# Antibody Fv design against the succinyl-CoA synthetase alpha subunit

Target sequence: MSKEIKDKNYEFYINADLSEYAGKWIAIVDGKVVASGEDPEEVYMKAEKKGGKDISLAYVPTDDLLIL

Starting Fv, numbered sequentially along each chain: VH: QVQLVQSGAEVKKPGASVKVSCKASGYTFTEYYIHWVRQAPGQGLEWMGWIDPILGHTNYTQMFQGRVTMTRDTSISTAYMEVSRLRSDDTAVYYCARLRFFFPATGSDDVWGKGTTVTVSS VL: QSALTQPPSASGSPGQSVTISCTGTSSEVGRYKFLSWYQQHPGKAPKLMIYEVSKRPSGVPDRFSGSKSGNTASLTVSGLQAEDEADYYCSSLAKKGTYVFGGGTKLTVL

Modelled complex:
Amino acid sequence: MSKEIKDKNYEFYINADLSEYAGKWIAIVDGKVVASGEDPEEVYMKAEKKGGKDISLAYVPTDDLLIL
Amino acid sequence: QVQLVQSGAEVKKPGASVKVSCKASGYTFTEYYIHWVRQAPGQGLEWMGWIDPILGHTNYTQMFQGRVTMTRDTSISTAYMEVSRLRSDDTAVYYCARLRFFFPATGSDDVWGKGTTVTVSS
Amino acid sequence: QSALTQPPSASGSPGQSVTISCTGTSSEVGRYKFLSWYQQHPGKAPKLMIYEVSKRPSGVPDRFSGSKSGNTASLTVSGLQAEDEADYYCSSLAKKGTYVFGGGTKLTVL
Repeated sequence: MSKEIKDKNYEFYINADLSEYAGKWIAIVDGKVVASGEDPEEVYMKAEKKGGKDISLAYVPTDDLLIL
Repeated sequence: QVQLVQSGAEVKKPGASVKVSCKASGYTFTEYYIHWVRQAPGQGLEWMGWIDPILGHTNYTQMFQGRVTMTRDTSISTAYMEVSRLRSDDTAVYYCARLRFFFPATGSDDVWGKGTTVTVSS
Repeated sequence: QSALTQPPSASGSPGQSVTISCTGTSSEVGRYKFLSWYQQHPGKAPKLMIYEVSKRPSGVPDRFSGSKSGNTASLTVSGLQAEDEADYYCSSLAKKGTYVFGGGTKLTVL
């Protein structure tokens, strides 16, 4: 994953409203959530099946703070 | 150079608490989870949990629920792990680590601290 | 008790090949996407040798290889050398974003 693409996913993660994903794992590709779910390996594989490259995998907490 | 530098060895009595620090350098601390892994003398590696440094969220193994607290201070790129109500079988080397699998590898390798020996004896 | 089962020991002579197994004891390890192997010498932190079943990090010699078949992952060390004497752990991402290590295998070079 290039530094520019990694920085884009990271900037999305710290800035986006992720409240709809509370308590879930998300896969981020090109600054967008492309898959979510309870199991991180399943979420990653869903993103791969959609043709995702340079996939970032993260957890969204169940607490109310989902925006940085 | 990317590294995780841990605090020094600790000797504690049963019932006390210990807090181990793990300072990251050479990379952006908030981009990667920090994992804590312990190893009792002559035993295998035991995963304890992780912390997301940006959101502060944690995930602990069931054995440590209620006794372990993982925190961080992003202003000094440092993660912390605290074990309370220590028992003699908490004697171990405690490692912090940045593990590869949360961000697909574009030059991102595992980084491990050298470990912190915690001895619990009366 | 780990969800990943390894033999407690393995051995071989210099120049030979040794295979260490890692078998899942539950459904959570049957997928193996994020299965890794670690080498640990006494008094040292673990070193990542294999990730994603079969991939090698930069600087790990190609005589270390990983594979899987069904519920069993394997680390093969070919061209065995004295410095390969160490403990080896498999590990995997587990359900709900937890992580697990196998019980470890002590590799002895005879």

Nothing here is measured: all structures and effects on binding are computed predictions.

## 1. Heavy-chain Thr106 to Ile and light-chain Leu93 to Tyr

Introducing these replacements lowers predicted affinity for the target. In the starting design, Thr106 in CDR-H3 grazes target Met1, and Leu93 in CDR-L3 rests against target Pro40. The candidate has no reliable pose, so neither larger side chain can be singled out.

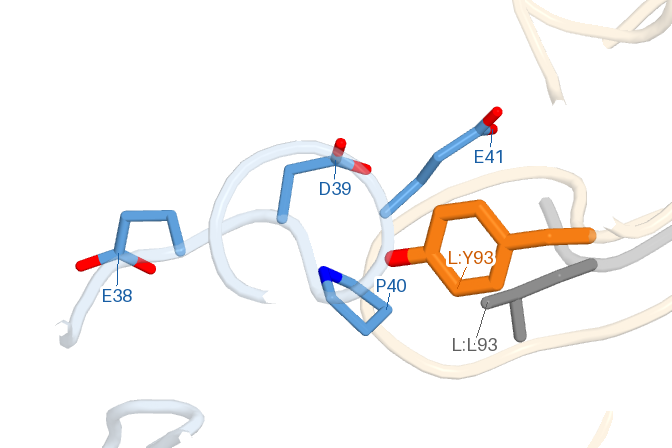
Light-chain Leu93 to Tyr, overlaid on the earlier pose near target Pro40 and Glu41, with the old side chain gray, the new one orange and target residues blue. Each close-up shows one of several predicted models, with close polar atoms joined by dashes; the text counts only contacts that most of the models share.

## 2. Light-chain Phe34 to Tyr and Gly97 to Arg

This candidate is predicted to associate far less readily than the parent sequence, still the starting design. Phe34 in CDR-L1 lies against target Glu41 and Tyr44, while Gly97 in CDR-L3 skims target Trp25 and Pro40. Arginine may not fit there, but the candidate cannot be placed confidently, and the added hydroxyl could also matter.

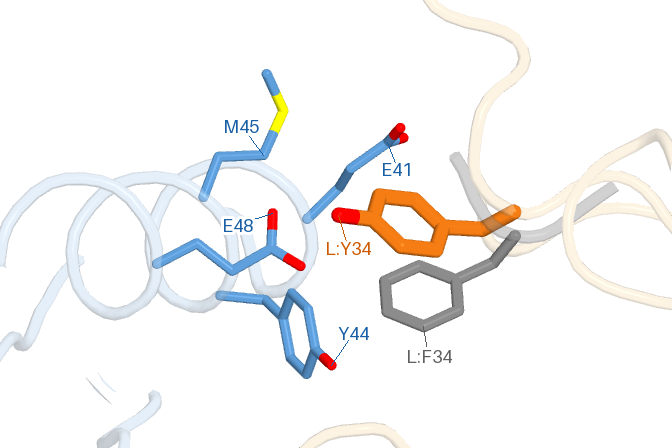
Light-chain Phe34 to Tyr, overlaid on the earlier pose near target Glu41 and Tyr44.

## 3. Light-chain Tyr32 to Leu

As a variant of the parent sequence, Tyr32 to Leu is a stronger predicted binder. Tyrosine only brushes target Glu41, whereas leucine hydrogen-bonds to it through its backbone. Light-chain Lys33 gains packing on target Met45, although light-chain Phe34 leaves Glu41 and heavy-chain Phe103 leaves target Ser56. Leucine may seat CDR-L1 better against this helix. The candidate becomes the parent sequence.

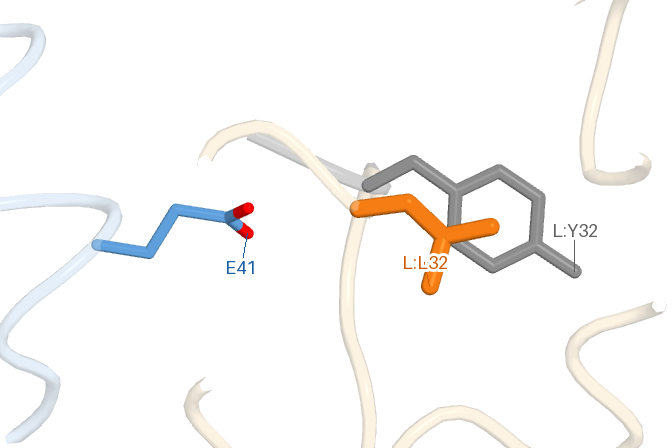
Light-chain Tyr32 to Leu beside target Glu41.

## 4. Heavy-chain Glu31 to Asp

This replacement sharply lowers predicted affinity. Glu31 in CDR-H1 packs against target Tyr10 but sits near the like charge of target Asp7. Aspartate keeps the charge while being, it seems, too short to keep the packing. The pose shifts, and heavy-chain Ser108 loses its hydrogen bond to target Lys6.

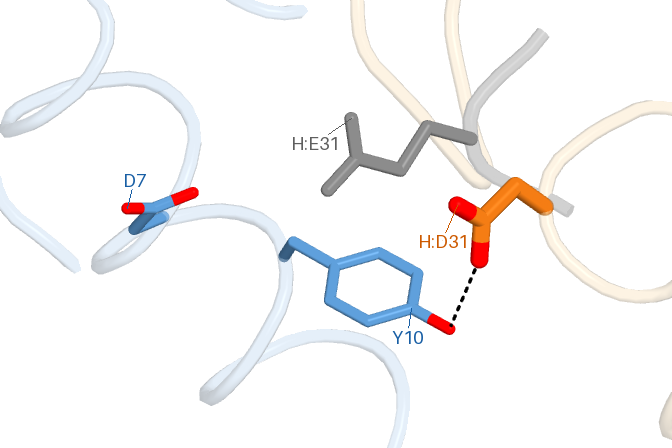
Heavy-chain Glu31 to Asp near target Asp7 and Tyr10.

## 5. Heavy-chain Glu31 to Gly and Phe102 to Lys

The variant is expected to associate more readily than the parent sequence. Gly31 gives up most contact with target Tyr10 but removes the charge near Asp7. In CDR-H3, Phe102 has no stable partner, whereas Lys102 packs against target Ile55 and forms a backbone-to-backbone hydrogen bond with Leu57 on a target strand.

Heavy-chain Thr106 gains a backbone hydrogen bond to Asp7, while hydrogen bonds to target Lys6 disappear. Charge relief and strand pairing are both plausible causes, and both replacements enter the parent sequence.

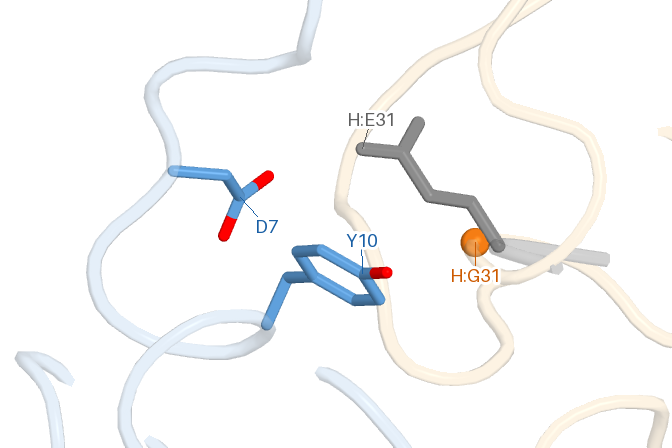
Heavy-chain Glu31 to Gly near target Asp7 and Tyr10.

## 6. Heavy-chain Thr28 to Gly and Phe103 to Ala

This candidate is predicted to bind about as well as the parent sequence, which is retained. Truncation removes Thr28's hydrogen bonds to the backbone of target Lys3 and Ile5, and Phe103's packing against target Trp25 and Leu57. New contacts may compensate, including heavy-chain Tyr33 against Trp25 and heavy-chain Ala105 against target Asp7.

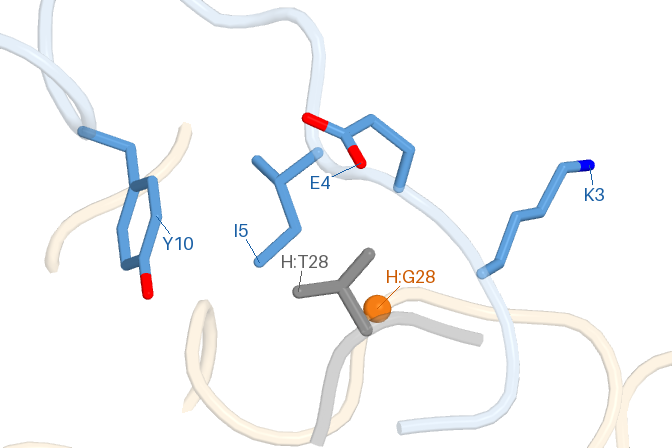
Heavy-chain Thr28 to Gly near target Lys3, Ile5 and Tyr10.

## 7. Light-chain Gly97 to Ala

Introducing alanine greatly reduces predicted affinity. Its methyl group packs against target Trp25 and Tyr59, improving on glycine's glancing contact. However, heavy-chain Trp50 loses Trp25, and heavy-chain Leu55 loses target Tyr13 and Pro61. Even a small side chain here appears to disturb CDR-H2's hold.

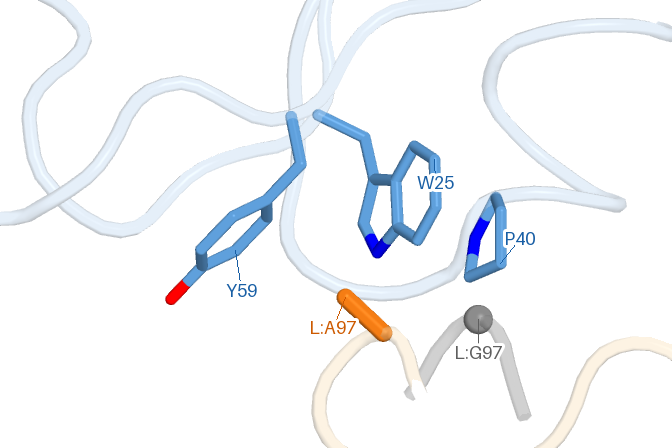
Light-chain Gly97 to Ala near target Trp25, Pro40 and Tyr59.

## 8. Light-chain Gly30 to Asn

In the model, this variant associates about as readily as the parent sequence, which stays unchanged. Glycine grazes target Glu41, and asparagine finds no lasting partner. Light-chain Arg31 gains salt bridges to target Asp39 and Glu41, perhaps offsetting the backbone hydrogen bonds to Glu41 that it and light-chain Leu32 lose.

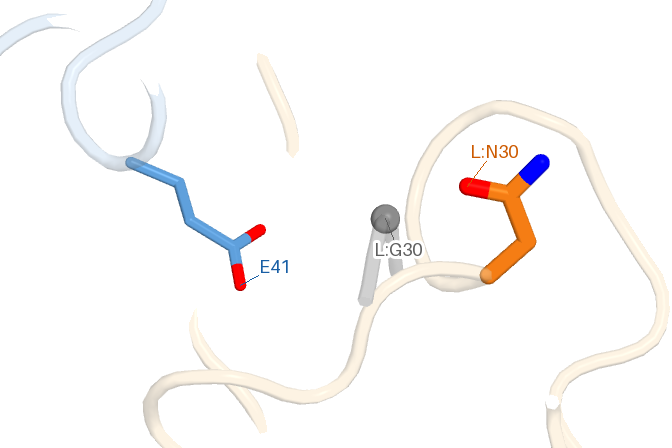
Light-chain Gly30 to Asn beside target Glu41.

## 9. Heavy-chain Pro104 to Ser

This candidate is a weaker predicted binder than the parent sequence. Proline packs against target Tyr13 and makes a backbone hydrogen bond to target Ser56. Serine keeps neither, and heavy-chain Thr106 loses a hydrogen bond to target Asp7. Proline's ring probably supplies both nonpolar surface and stiffness to CDR-H3.

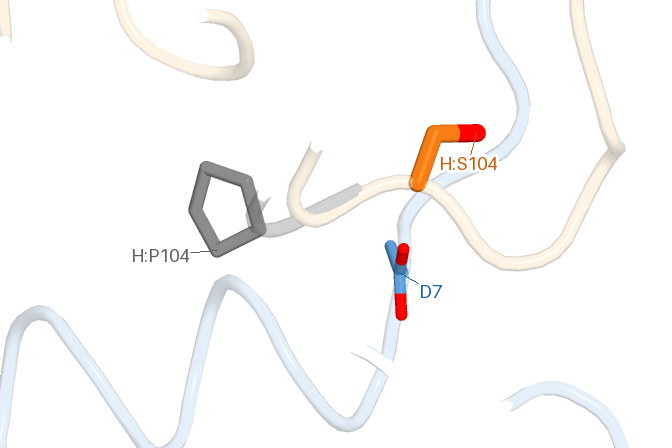
Heavy-chain Pro104 to Ser near target Asp7, with the old binder overlaid on the new pose.

## 10. Heavy-chain Phe103 to Ile and light-chain Gly97 to Tyr

Together these replacements cut predicted affinity steeply. In the parent sequence, Phe103 covers target Trp25 and Leu57, and Gly97 also borders Trp25. No dependable pose emerges. Tyrosine is the likelier cause, since even alanine is poorly tolerated at that position, but isoleucine's effect is not isolated.

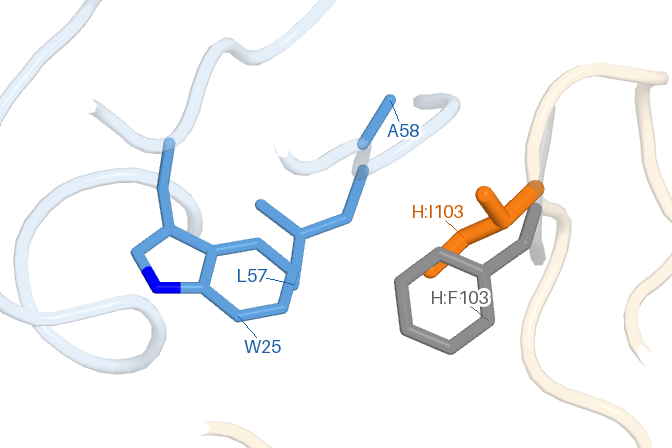
Heavy-chain Phe103 to Ile near target Trp25, Leu57 and Ala58.

## 11. Light-chain Leu93 to Asp

The variant is computed to associate far less readily than the parent sequence. Leucine packs against target Pro40 and Glu41, while aspartate holds no consistent contact, plausibly because it brings negative charge to an acidic patch and loses nonpolar surface. The pose moves, pulling heavy-chain Pro104 away from target Tyr13 and Ser56.

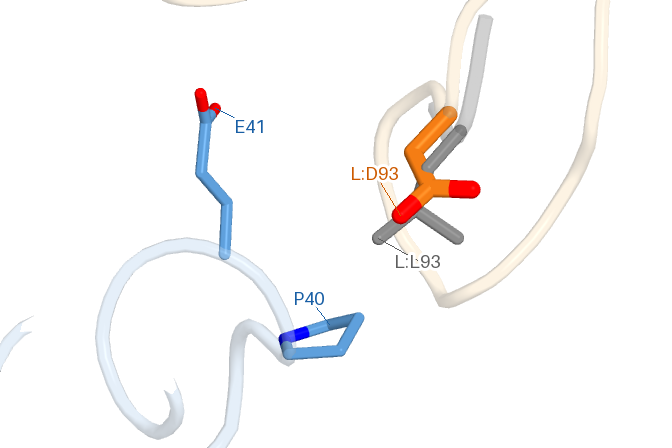
Light-chain Leu93 to Asp near target Pro40 and Glu41.

## 12. Heavy-chain Leu55 to Ile and Lys102 to Phe

As a variant of the parent sequence, this pair is predicted to be about equally effective, and is not adopted. Ile55 in CDR-H2 keeps leucine's contact with target Pro61 but loses Tyr13. The restored Phe102 trades lysine's contacts with target Ile55 and Leu57 for packing against Trp25. Lysine thus appears dispensable, at least in this combination.

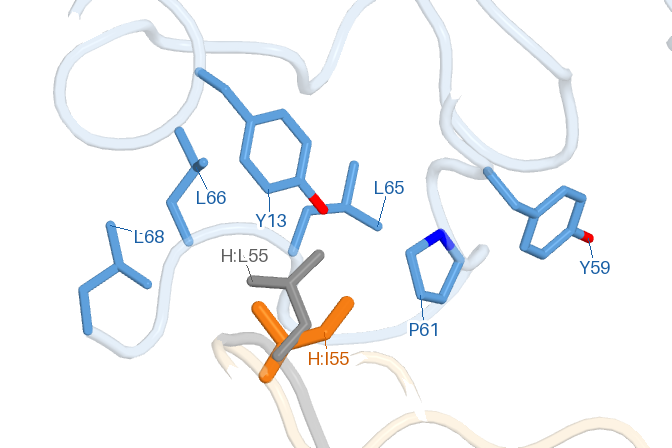
Heavy-chain Leu55 to Ile near target Tyr13, Tyr59 and Pro61.

## 13. Heavy-chain Tyr33 to Arg and light-chain Leu32 to Val

Introducing this pair lowers predicted affinity by a wide margin. In the parent sequence, Tyr33 hydrogen-bonds to the backbone of target Tyr59, and Leu32's backbone bonds to target Glu41. Either link could be upset, but with no trustworthy pose the cause remains open.

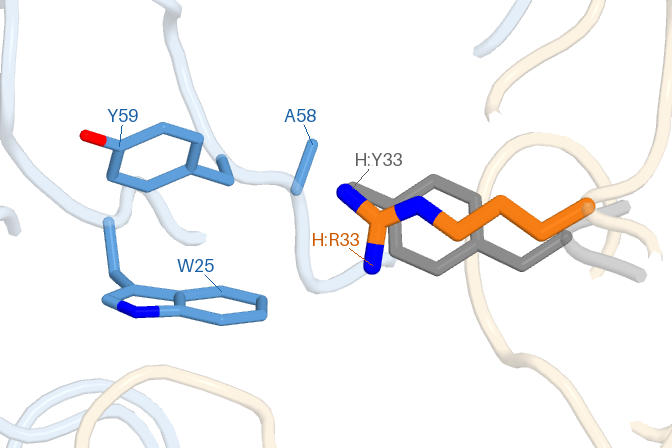
Heavy-chain Tyr33 to Arg near target Trp25, Ala58 and Tyr59.

## 14. Heavy-chain Tyr32 to Ser

This variant is expected to associate about as readily as the parent sequence, which is kept. Neither side chain holds a persistent target contact, probably explaining the tolerance. Heavy-chain Thr106 loses packing against target Asp7 and Asn9 at no evident cost.

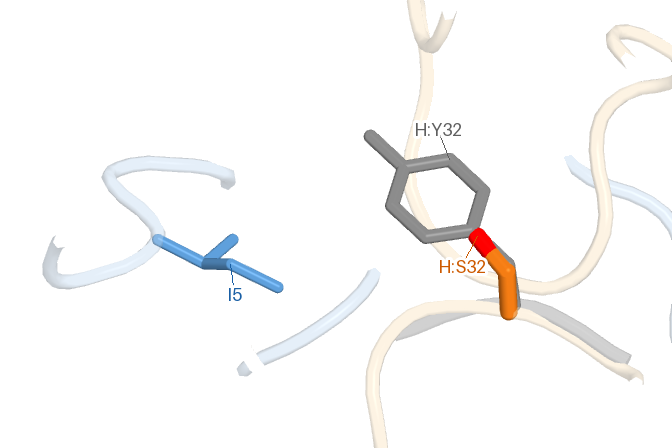
Heavy-chain Tyr32 to Ser near target Ile5.

## 15. Light-chain Leu32 to Ser

The candidate is a much weaker predicted binder than the parent sequence. Serine hydrogen-bonds to target Glu41 in place of leucine's backbone bond, but its neighbours suffer. Light-chain Arg31 loses its backbone bond to Glu41 and its packing on target Met45, and light-chain Lys33 stops packing against Glu41. Leucine's nonpolar bulk may support the loop's shape.

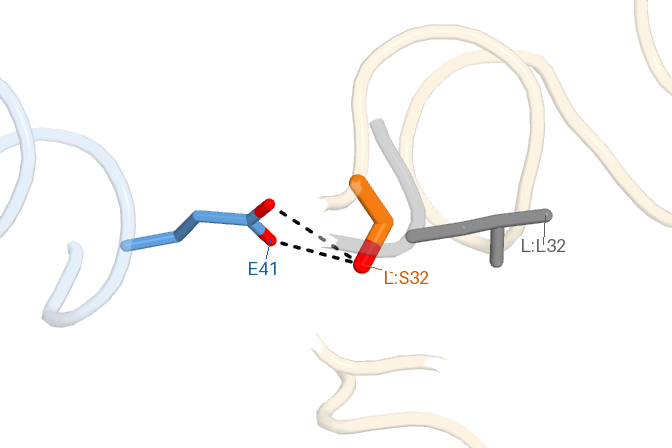
Light-chain Leu32 to Ser beside target Glu41.

## 16. Heavy-chain Gly26 to Ser

This replacement leaves predicted affinity about the same and is not carried forward. Glycine skims target Ser2, and serine only brushes Ser2 and Met1, suggesting that this edge of CDR-H1 contributes little.

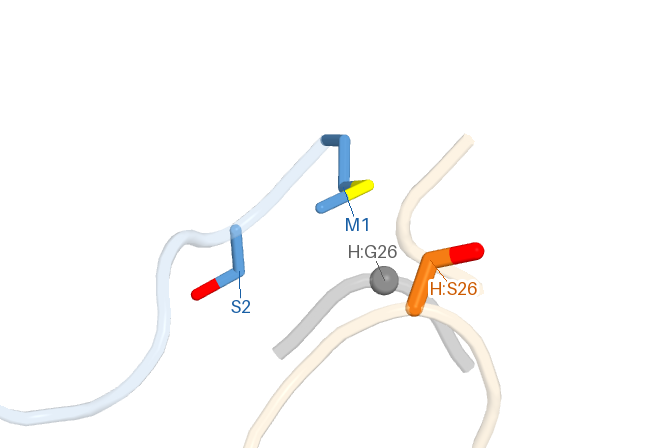
Heavy-chain Gly26 to Ser near target Met1 and Ser2.

## The best design

Candidate 5 is the best overall, carrying light-chain Tyr32 to Leu with heavy-chain Glu31 to Gly and Phe102 to Lys. It is predicted to bind far better than the starting design, with moderate confidence in the modelled interface.

Final sequence: VH: QVQLVQSGAEVKKPGASVKVSCKASGYTFTGYYIHWVRQAPGQGLEWMGWIDPILGHTNYTQMFQGRVTMTRDTSISTAYMEVSRLRSDDTAVYYCARLRFKFPATGSDDVWGKGTTVTVSS VL: QSALTQPPSASGSPGQSVTISCTGTSSEVGRLKFLSWYQQHPGKAPKLMIYEVSKRPSGVPDRFSGSKSGNTASLTVSGLQAEDEADYYCSSLAKKGTYVFGGGTKLTVL

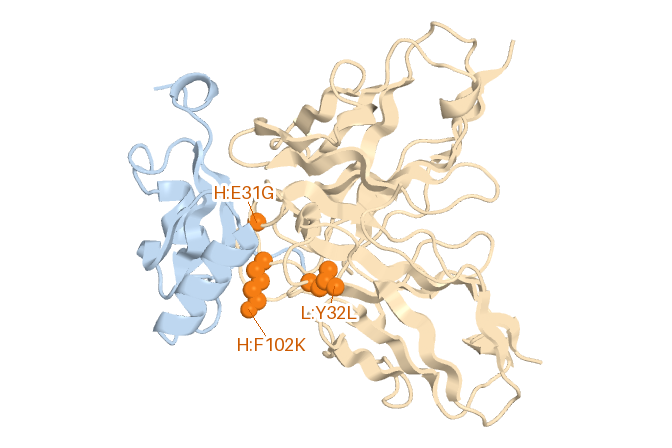
The final complex, with the target pale blue, the binder pale orange and side chains that differ from the start as orange spheres.

## What this target wants

In the heavy chain, the predictions favor nonpolar and aromatic packing from Trp50, Ile54, Leu55 and His57 across target Trp25, Tyr13, Tyr59 and Pro61. Thr30 and Asp52 add hydrogen bonds to target Tyr10 and Tyr13, and Tyr33 bonds to the Tyr59 backbone. CDR-H3 does better with proline than serine at 104, beside target Tyr13 and Ser56. Heavy-chain positions 26 and 32 tolerate serine.

In the light chain, the predictions favor leucine at 32 and 93 and glycine at 97. Basic Arg31 and Lys33 complement the target's acidic helix, forming salt bridges to Glu42 and Glu48 while the CDR-L1 backbone bonds to Glu41.

The predictions argue against aspartate at heavy-chain 31 or light-chain 93, both near target acids, against serine at light-chain 32, and against added bulk at light-chain 97. A new local contact can come at the expense of more valuable ones elsewhere.